The target is a DUF1934 domain-containing protein from Alloprevotella: MQTVTIHTRLITNVGGQTEKIQNTFKGTWGIRDNRHLLSYNEADNGGPTHVLFDMARAELRRMGQVRSRMTFVERERVNSRYITPHGALPMQIHTHRYQAAMSELGGRLEVSYALFLTGSHVSDNKLLIEWEVLN

The starting binder is an antibody Fv: VH: EVQLVESGGGVVQPGGSLRLSCAVSGFTVSSYVMHWVRQAPGKGLDWVSLIKGKGGITYYADSVKGRFTISRDSSKNSLYLQMNSLRTEDTALYYCAKALLPADDLFEPILGIWGQGTMVTVSS VL: DIQMTQSPSSLSASVGDRVTITCRASQSIRVLLNWYQQKPGKAPKLLIYVAKALESGVPSRFSGSGSGTDFTLTISSLQPEDFATYYCQQSVRNQTTFGPGTKVDIK

The site includes the target's strand residues T12, V14, Q17, E19 and I21, a largely hydrophobic group of Y82, L89, L115, L117 and V122, and polar residues such as D44, R62, Q65 and H86. Binder residues are marked heavy or light, unmarked residues belong to the target, and numbering is sequential along each chain. The parent sequence is the best design so far. All structures and outcomes here come from prediction, with no binding measured.

## Trial 1

Problem: What is the predicted binding consequence of light L32F?

Solution: Greatly reduced binding. Light L32, in CDR-L1, rests against V14. With phenylalanine the binder cannot be placed reliably, so there are no new contacts to compare. The ring may be too bulky for this spot, and leucine stays.

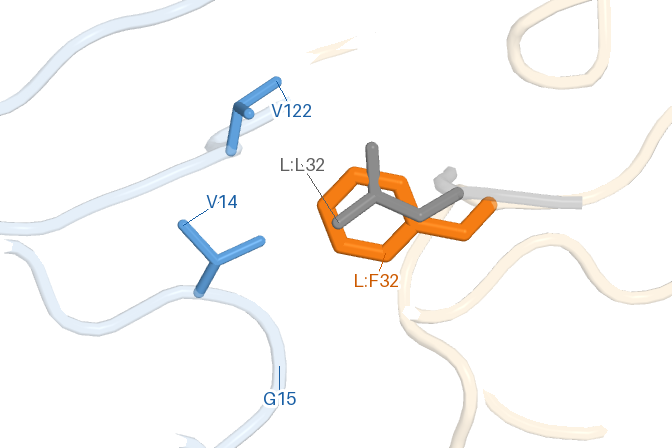
Light L32F, with the old side chain gray, the new one orange and target residues V14, G15 and V122 blue. Only one of the repeated predictions is pictured each time, with dashes for its possible hydrogen bonds; the text goes by what most predictions agree on, which may be fewer bonds.

## Trial 2

Problem: Does heavy L106G push predicted affinity up or down?

Solution: Down. Heavy L106, in CDR-H3, nestles among V14, L115 and V122, whereas glycine only grazes V14 and V122. Removing the side chain probably leaves this hydrophobic patch poorly covered. The mutation is dropped.

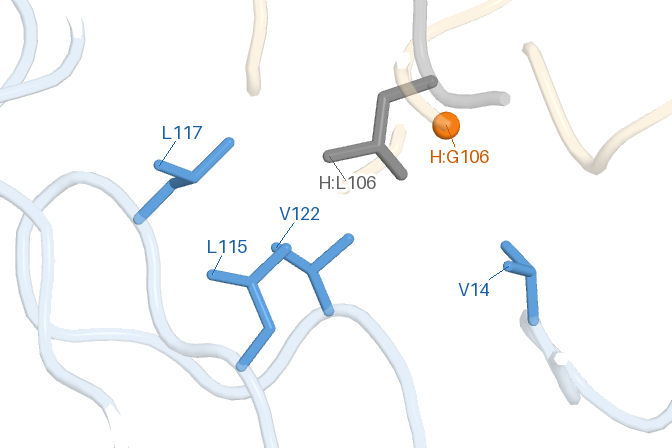
Heavy L106G with target residues V14, L115, L117 and V122.

## Trial 3

Problem: Imagine a binder that differs from the parent sequence only by heavy D105P + light N94Y. How does its affinity compare?

Solution: It is predicted to be higher, and both mutations are kept. In CDR-H3, heavy D105 hardly reaches T12, while proline lies against I21. In CDR-L3, light N94 hydrogen-bonds to E19; tyrosine packs against E19 instead, and heavy Y59 supplies a hydrogen bond. Heavy E108 also no longer sits near the like charge of E19, although light R30 loses a salt bridge with D124.

Added packing and reduced repulsion may explain the gain, but neither mutation can be credited alone.

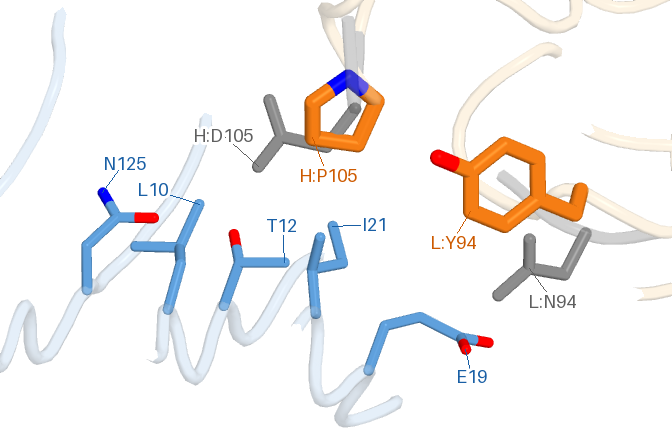
Heavy D105P + light N94Y with target residues T12, E19 and I21.

## Trial 4

Problem: How does heavy L106I rate as a modification to binding?

Solution: Most likely neutral, by the prediction. Leucine contacts V122 in the parent sequence, and isoleucine reaches both V122 and L117. The patch seems to accept either shape of a sizeable aliphatic side chain. With no clear gain, leucine remains.

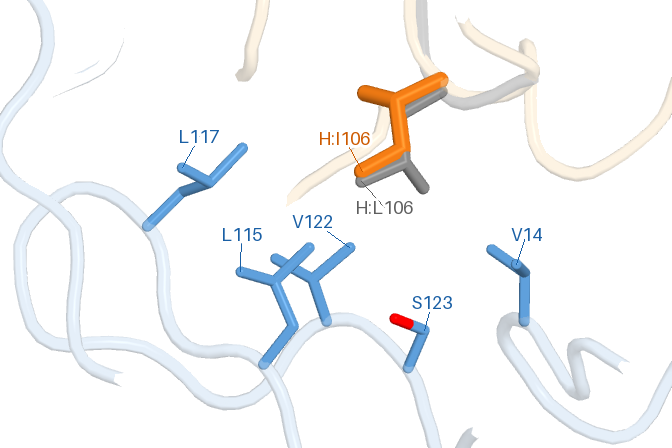
Heavy L106I with target residues V14, L115, L117 and V122.

## Trial 5

Problem: In brief, what does heavy L100A + heavy L101N do to binding?

Solution: Predicted binding falls sharply, and the pair is discarded. In CDR-H3, heavy A100 preserves leucine's packing and backbone hydrogen bond with H86. Heavy L101 covers V66, T84 and H86, but asparagine keeps only V66. Heavy Y59 also loses its bond to E19, and heavy E108 approaches E19 again. A polar amide may suit the surface around V66 and T84 poorly, though the two mutations are not separated.

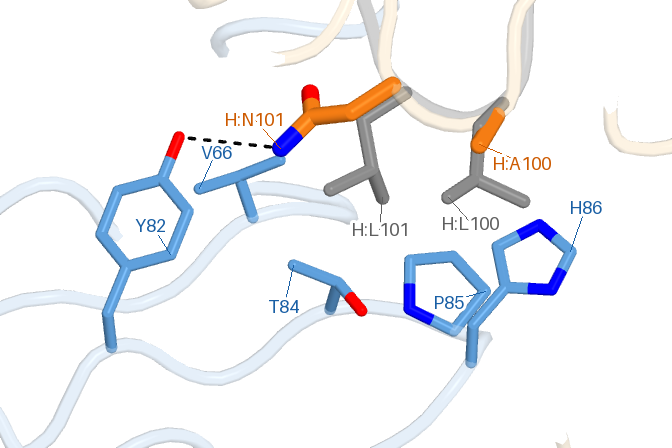
Heavy L100A + heavy L101N with target residues V66, T84 and H86.

## Trial 6

Problem: Which way does heavy P102R + heavy L106T move affinity?

Solution: Down, in the model. Arginine retains the contacts of heavy P102, in CDR-H3, with D44 and Q65, and adds hydrogen bonds to the backbone of A43 and D44. Heavy T106 merely brushes L115, L117 and V122, where leucine packs against V122. The new bonds may fail to repay lost hydrophobic contact or proline's rigidity. The parent sequence stands.

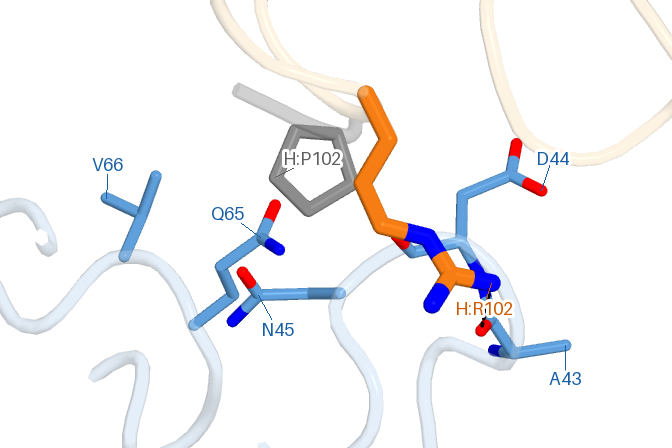
Heavy P102R with target residues A43, D44 and Q65.

## Trial 7

Problem: Suppose light R30K is the only change. How does affinity compare with that of the parent sequence?

Solution: Computed affinity is higher, and lysine is carried forward. Light R30, in CDR-L1, hydrogen-bonds to H121 and lies against H121 and V122. Lysine keeps the positive charge and both interactions with H121 but adds nothing, so the contacts do not explain the improvement.

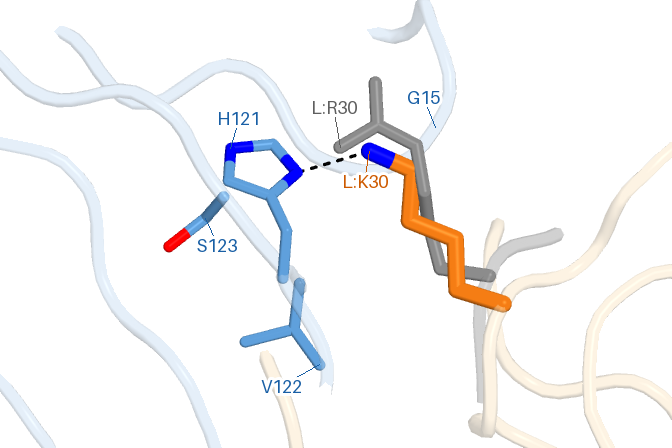
Light R30K with target residues H121 and V122.

## Trial 8

Problem: How would you rate light R93F for binding?

Solution: Beneficial, the model suggests, and it joins the parent sequence. Light R93, in CDR-L3, hydrogen-bonds to the G15 backbone and touches Q17. Phenylalanine gives up that bond and spreads across T12, V14, Q17, T18 and E19. A flat ring plausibly suits this strand surface, where even polar residues offer carbon atoms to pack against. Light I2 and light L32 gain contacts with Q17 and V14 respectively, while heavy L106 shifts from V14 and V122 to Y82.

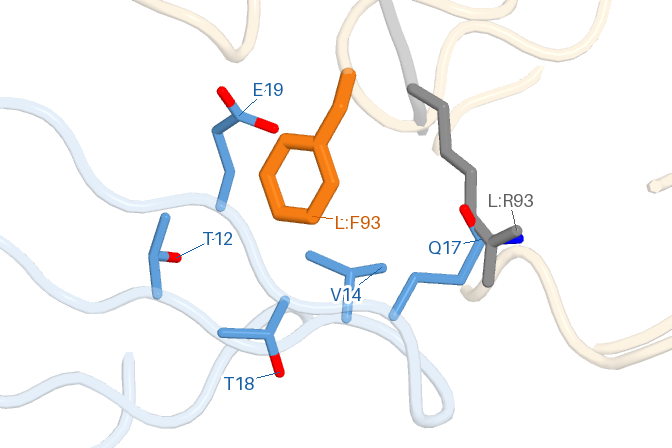
Light R93F, with the old binder laid onto the new pose, beside target residues T12, V14, Q17, T18 and E19.

## Trial 9

Problem: What consequence is expected from heavy Y59D + light F93L?

Solution: Reduced predicted binding, so neither is kept. Heavy Y59, in CDR-H2, hydrogen-bonds to E19, while aspartate makes no lasting contact and may be repelled by that glutamate. Light L93 holds only Q17 from the ring's broad footprint. Either loss could be responsible, and a regained salt bridge from heavy K52 to E19 apparently does not compensate.

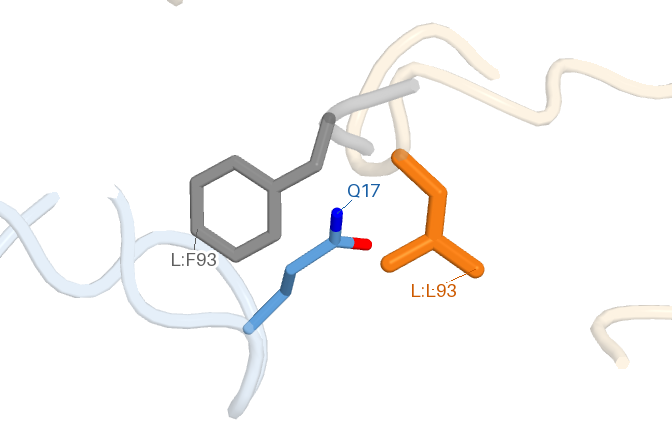
Light F93L, with the old binder laid onto the new pose, beside target residue Q17.

## Trial 10

Problem: Does heavy G53P + light F93Y raise or lower affinity?

Solution: It lowers predicted affinity steeply. Heavy G53, in CDR-H2, skims D44, and proline finds no steady partner. Light Y93 hydrogen-bonds to the G15 backbone but retains only Q17 of phenylalanine's packing partners. The hydroxyl may draw the ring out of place, or proline may distort its loop; this pairing cannot tell which. Both are set aside.

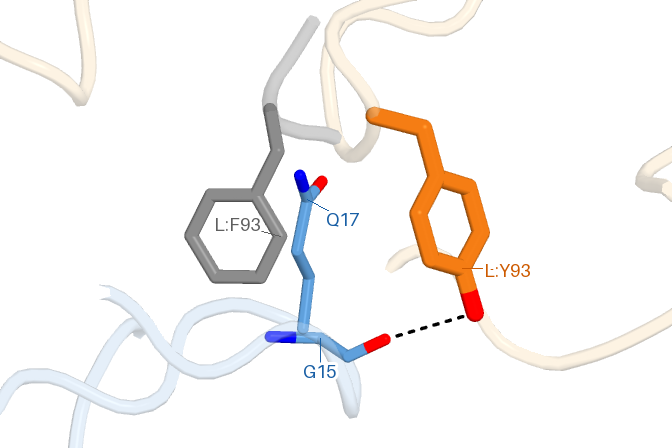
Light F93Y, with the old binder laid onto the new pose, beside target residues G15 and Q17.

## Trial 11

Problem: Picture the parent sequence with light F93I alone. How does its affinity compare?

Solution: It is predicted to be much lower. Isoleucine keeps Q17 but loses T12, V14, T18 and E19, and heavy L106 leaves Y82. This single mutation suggests that hydrophobicity is not enough here and that the ring's reach and flatness matter. Phenylalanine stays.

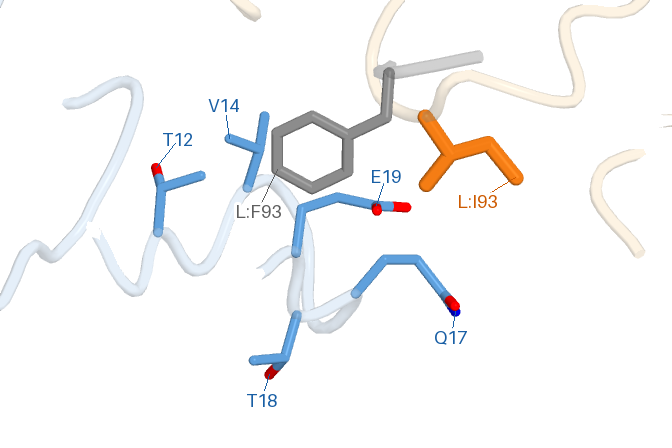
Light F93I with target residues T12, V14, Q17, T18 and E19.

## Trial 12

Problem: What rating does heavy K54A earn for binding?

Solution: Probably neutral, as computed. Heavy K54, in CDR-H2, leans on A43, while alanine makes only glancing contact with D44. Light Y49 gains a hydrogen bond to the H86 backbone. The lysine seems to contribute little, but the parent sequence is unchanged.

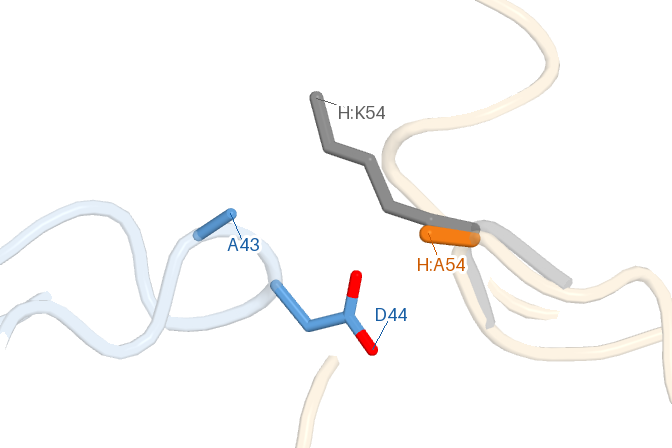
Heavy K54A with target residues A43 and D44.

## Trial 13

Problem: How would you sum up the effect of heavy L100K + light S56G?

Solution: Much weaker modelled binding, and the pair is dropped. Heavy L100 rests on H86, which lysine scarcely meets. Light position 56, in CDR-L2, only grazes H86 as either serine or glycine. The bond from heavy Y59 to E19 also disappears. Trading leucine's packing for a charge is a plausible cause, though glycine may contribute.

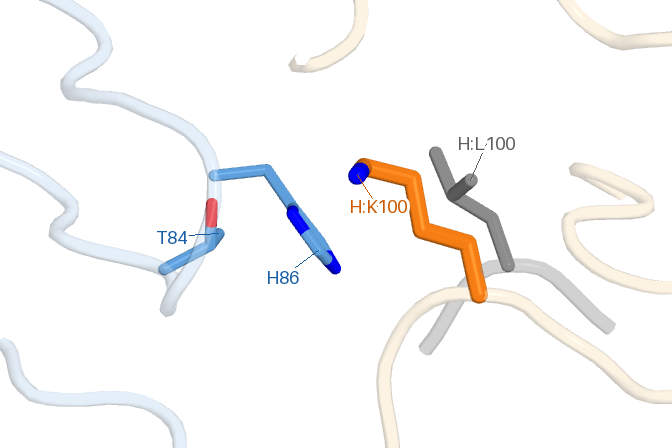
Heavy L100K with target residues T84 and H86.

## Trial 14

Problem: Is light Y49Q expected to send affinity up or down?

Solution: Far down, so tyrosine is retained. Light Y49, a framework residue, sits against L89, whereas glutamine makes only faint contact with H86 and L89. Light I2 and light V92 also lose Q17, and light L32 loses V14. The ring may therefore help seat the whole light chain.

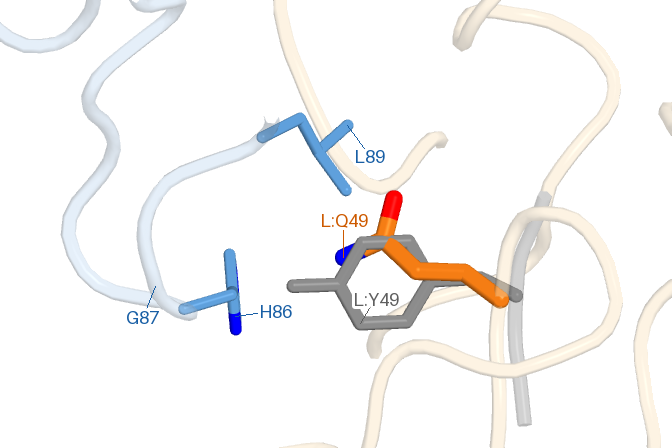
Light Y49Q with target residues H86, G87 and L89.

## Trial 15

Problem: Imagine adding heavy P102I + light Y94L to the parent sequence. How does affinity compare?

Solution: Predicted affinity is far lower, and neither mutation is adopted. Heavy P102 contacts N45 and Q65, while isoleucine contacts D44 and N45. Light L94 packs against E19, as tyrosine does. Hydrogen bonds vanish between heavy Y59 and E19 and between the heavy A103 backbone and R62. Proline may hold CDR-H3 in shape, but losing the tyrosine could also matter.

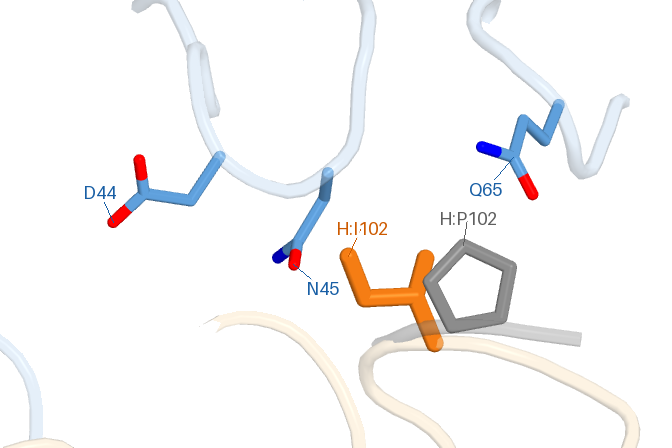
Heavy P102I with target residues D44, N45 and Q65.

## What the predictions favor

The best design carries heavy D105P + light R30K + light R93F + light N94Y and is predicted to bind far better than the start, with a confidently modelled interface: VH: EVQLVESGGGVVQPGGSLRLSCAVSGFTVSSYVMHWVRQAPGKGLDWVSLIKGKGGITYYADSVKGRFTISRDSSKNSLYLQMNSLRTEDTALYYCAKALLPADPLFEPILGIWGQGTMVTVSS VL: DIQMTQSPSSLSASVGDRVTITCRASQSIKVLLNWYQQKPGKAPKLLIYVAKALESGVPSRFSGSGSGTDFTLTISSLQPEDFATYYCQQSVFYQTTFGPGTKVDIK

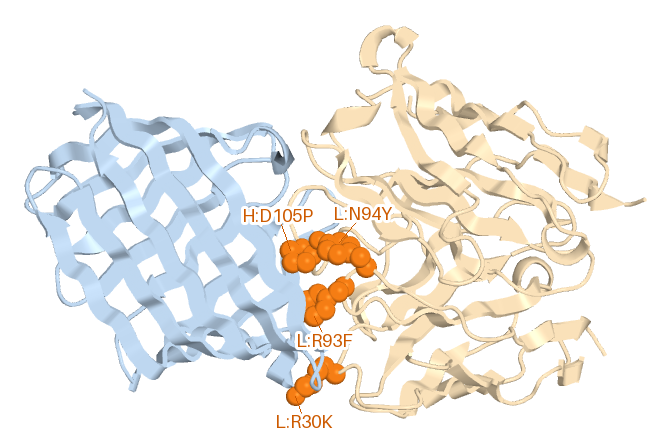
The final complex, with the target pale blue, the binder pale orange and side chains that differ from the start as orange spheres.

On the strand surface from T12 to E19, the predictions favor phenylalanine at light 93. Nearby they favor proline at heavy 105 against I21 together with tyrosine at light 94 against E19, which also accepts a hydrogen bond from heavy Y59. The light chain does best with tyrosine at 49 against L89, leucine at 32 against V14 and V122, and lysine at 30 beside H121.

The favored CDR-H3 is mostly hydrophobic. Heavy L100 and heavy L101 cover H86 and its surroundings, heavy P102 meets N45 and Q65, and heavy 106 takes leucine or isoleucine. Heavy F107 against Y82 and L89, and the salt bridge from heavy D104 to R62, belong to the modelled interface but are untested. Heavy 54 tolerates alanine.

Single mutations argue against phenylalanine at light 32, glutamine at light 49, isoleucine at light 93 and glycine at heavy 106. Paired mutations warn, less certainly, against making the CDR-H3 leucines polar or replacing heavy P102. Overall, the predictions favor preserving well-fitted nonpolar packing over trading it for extra hydrogen bonds.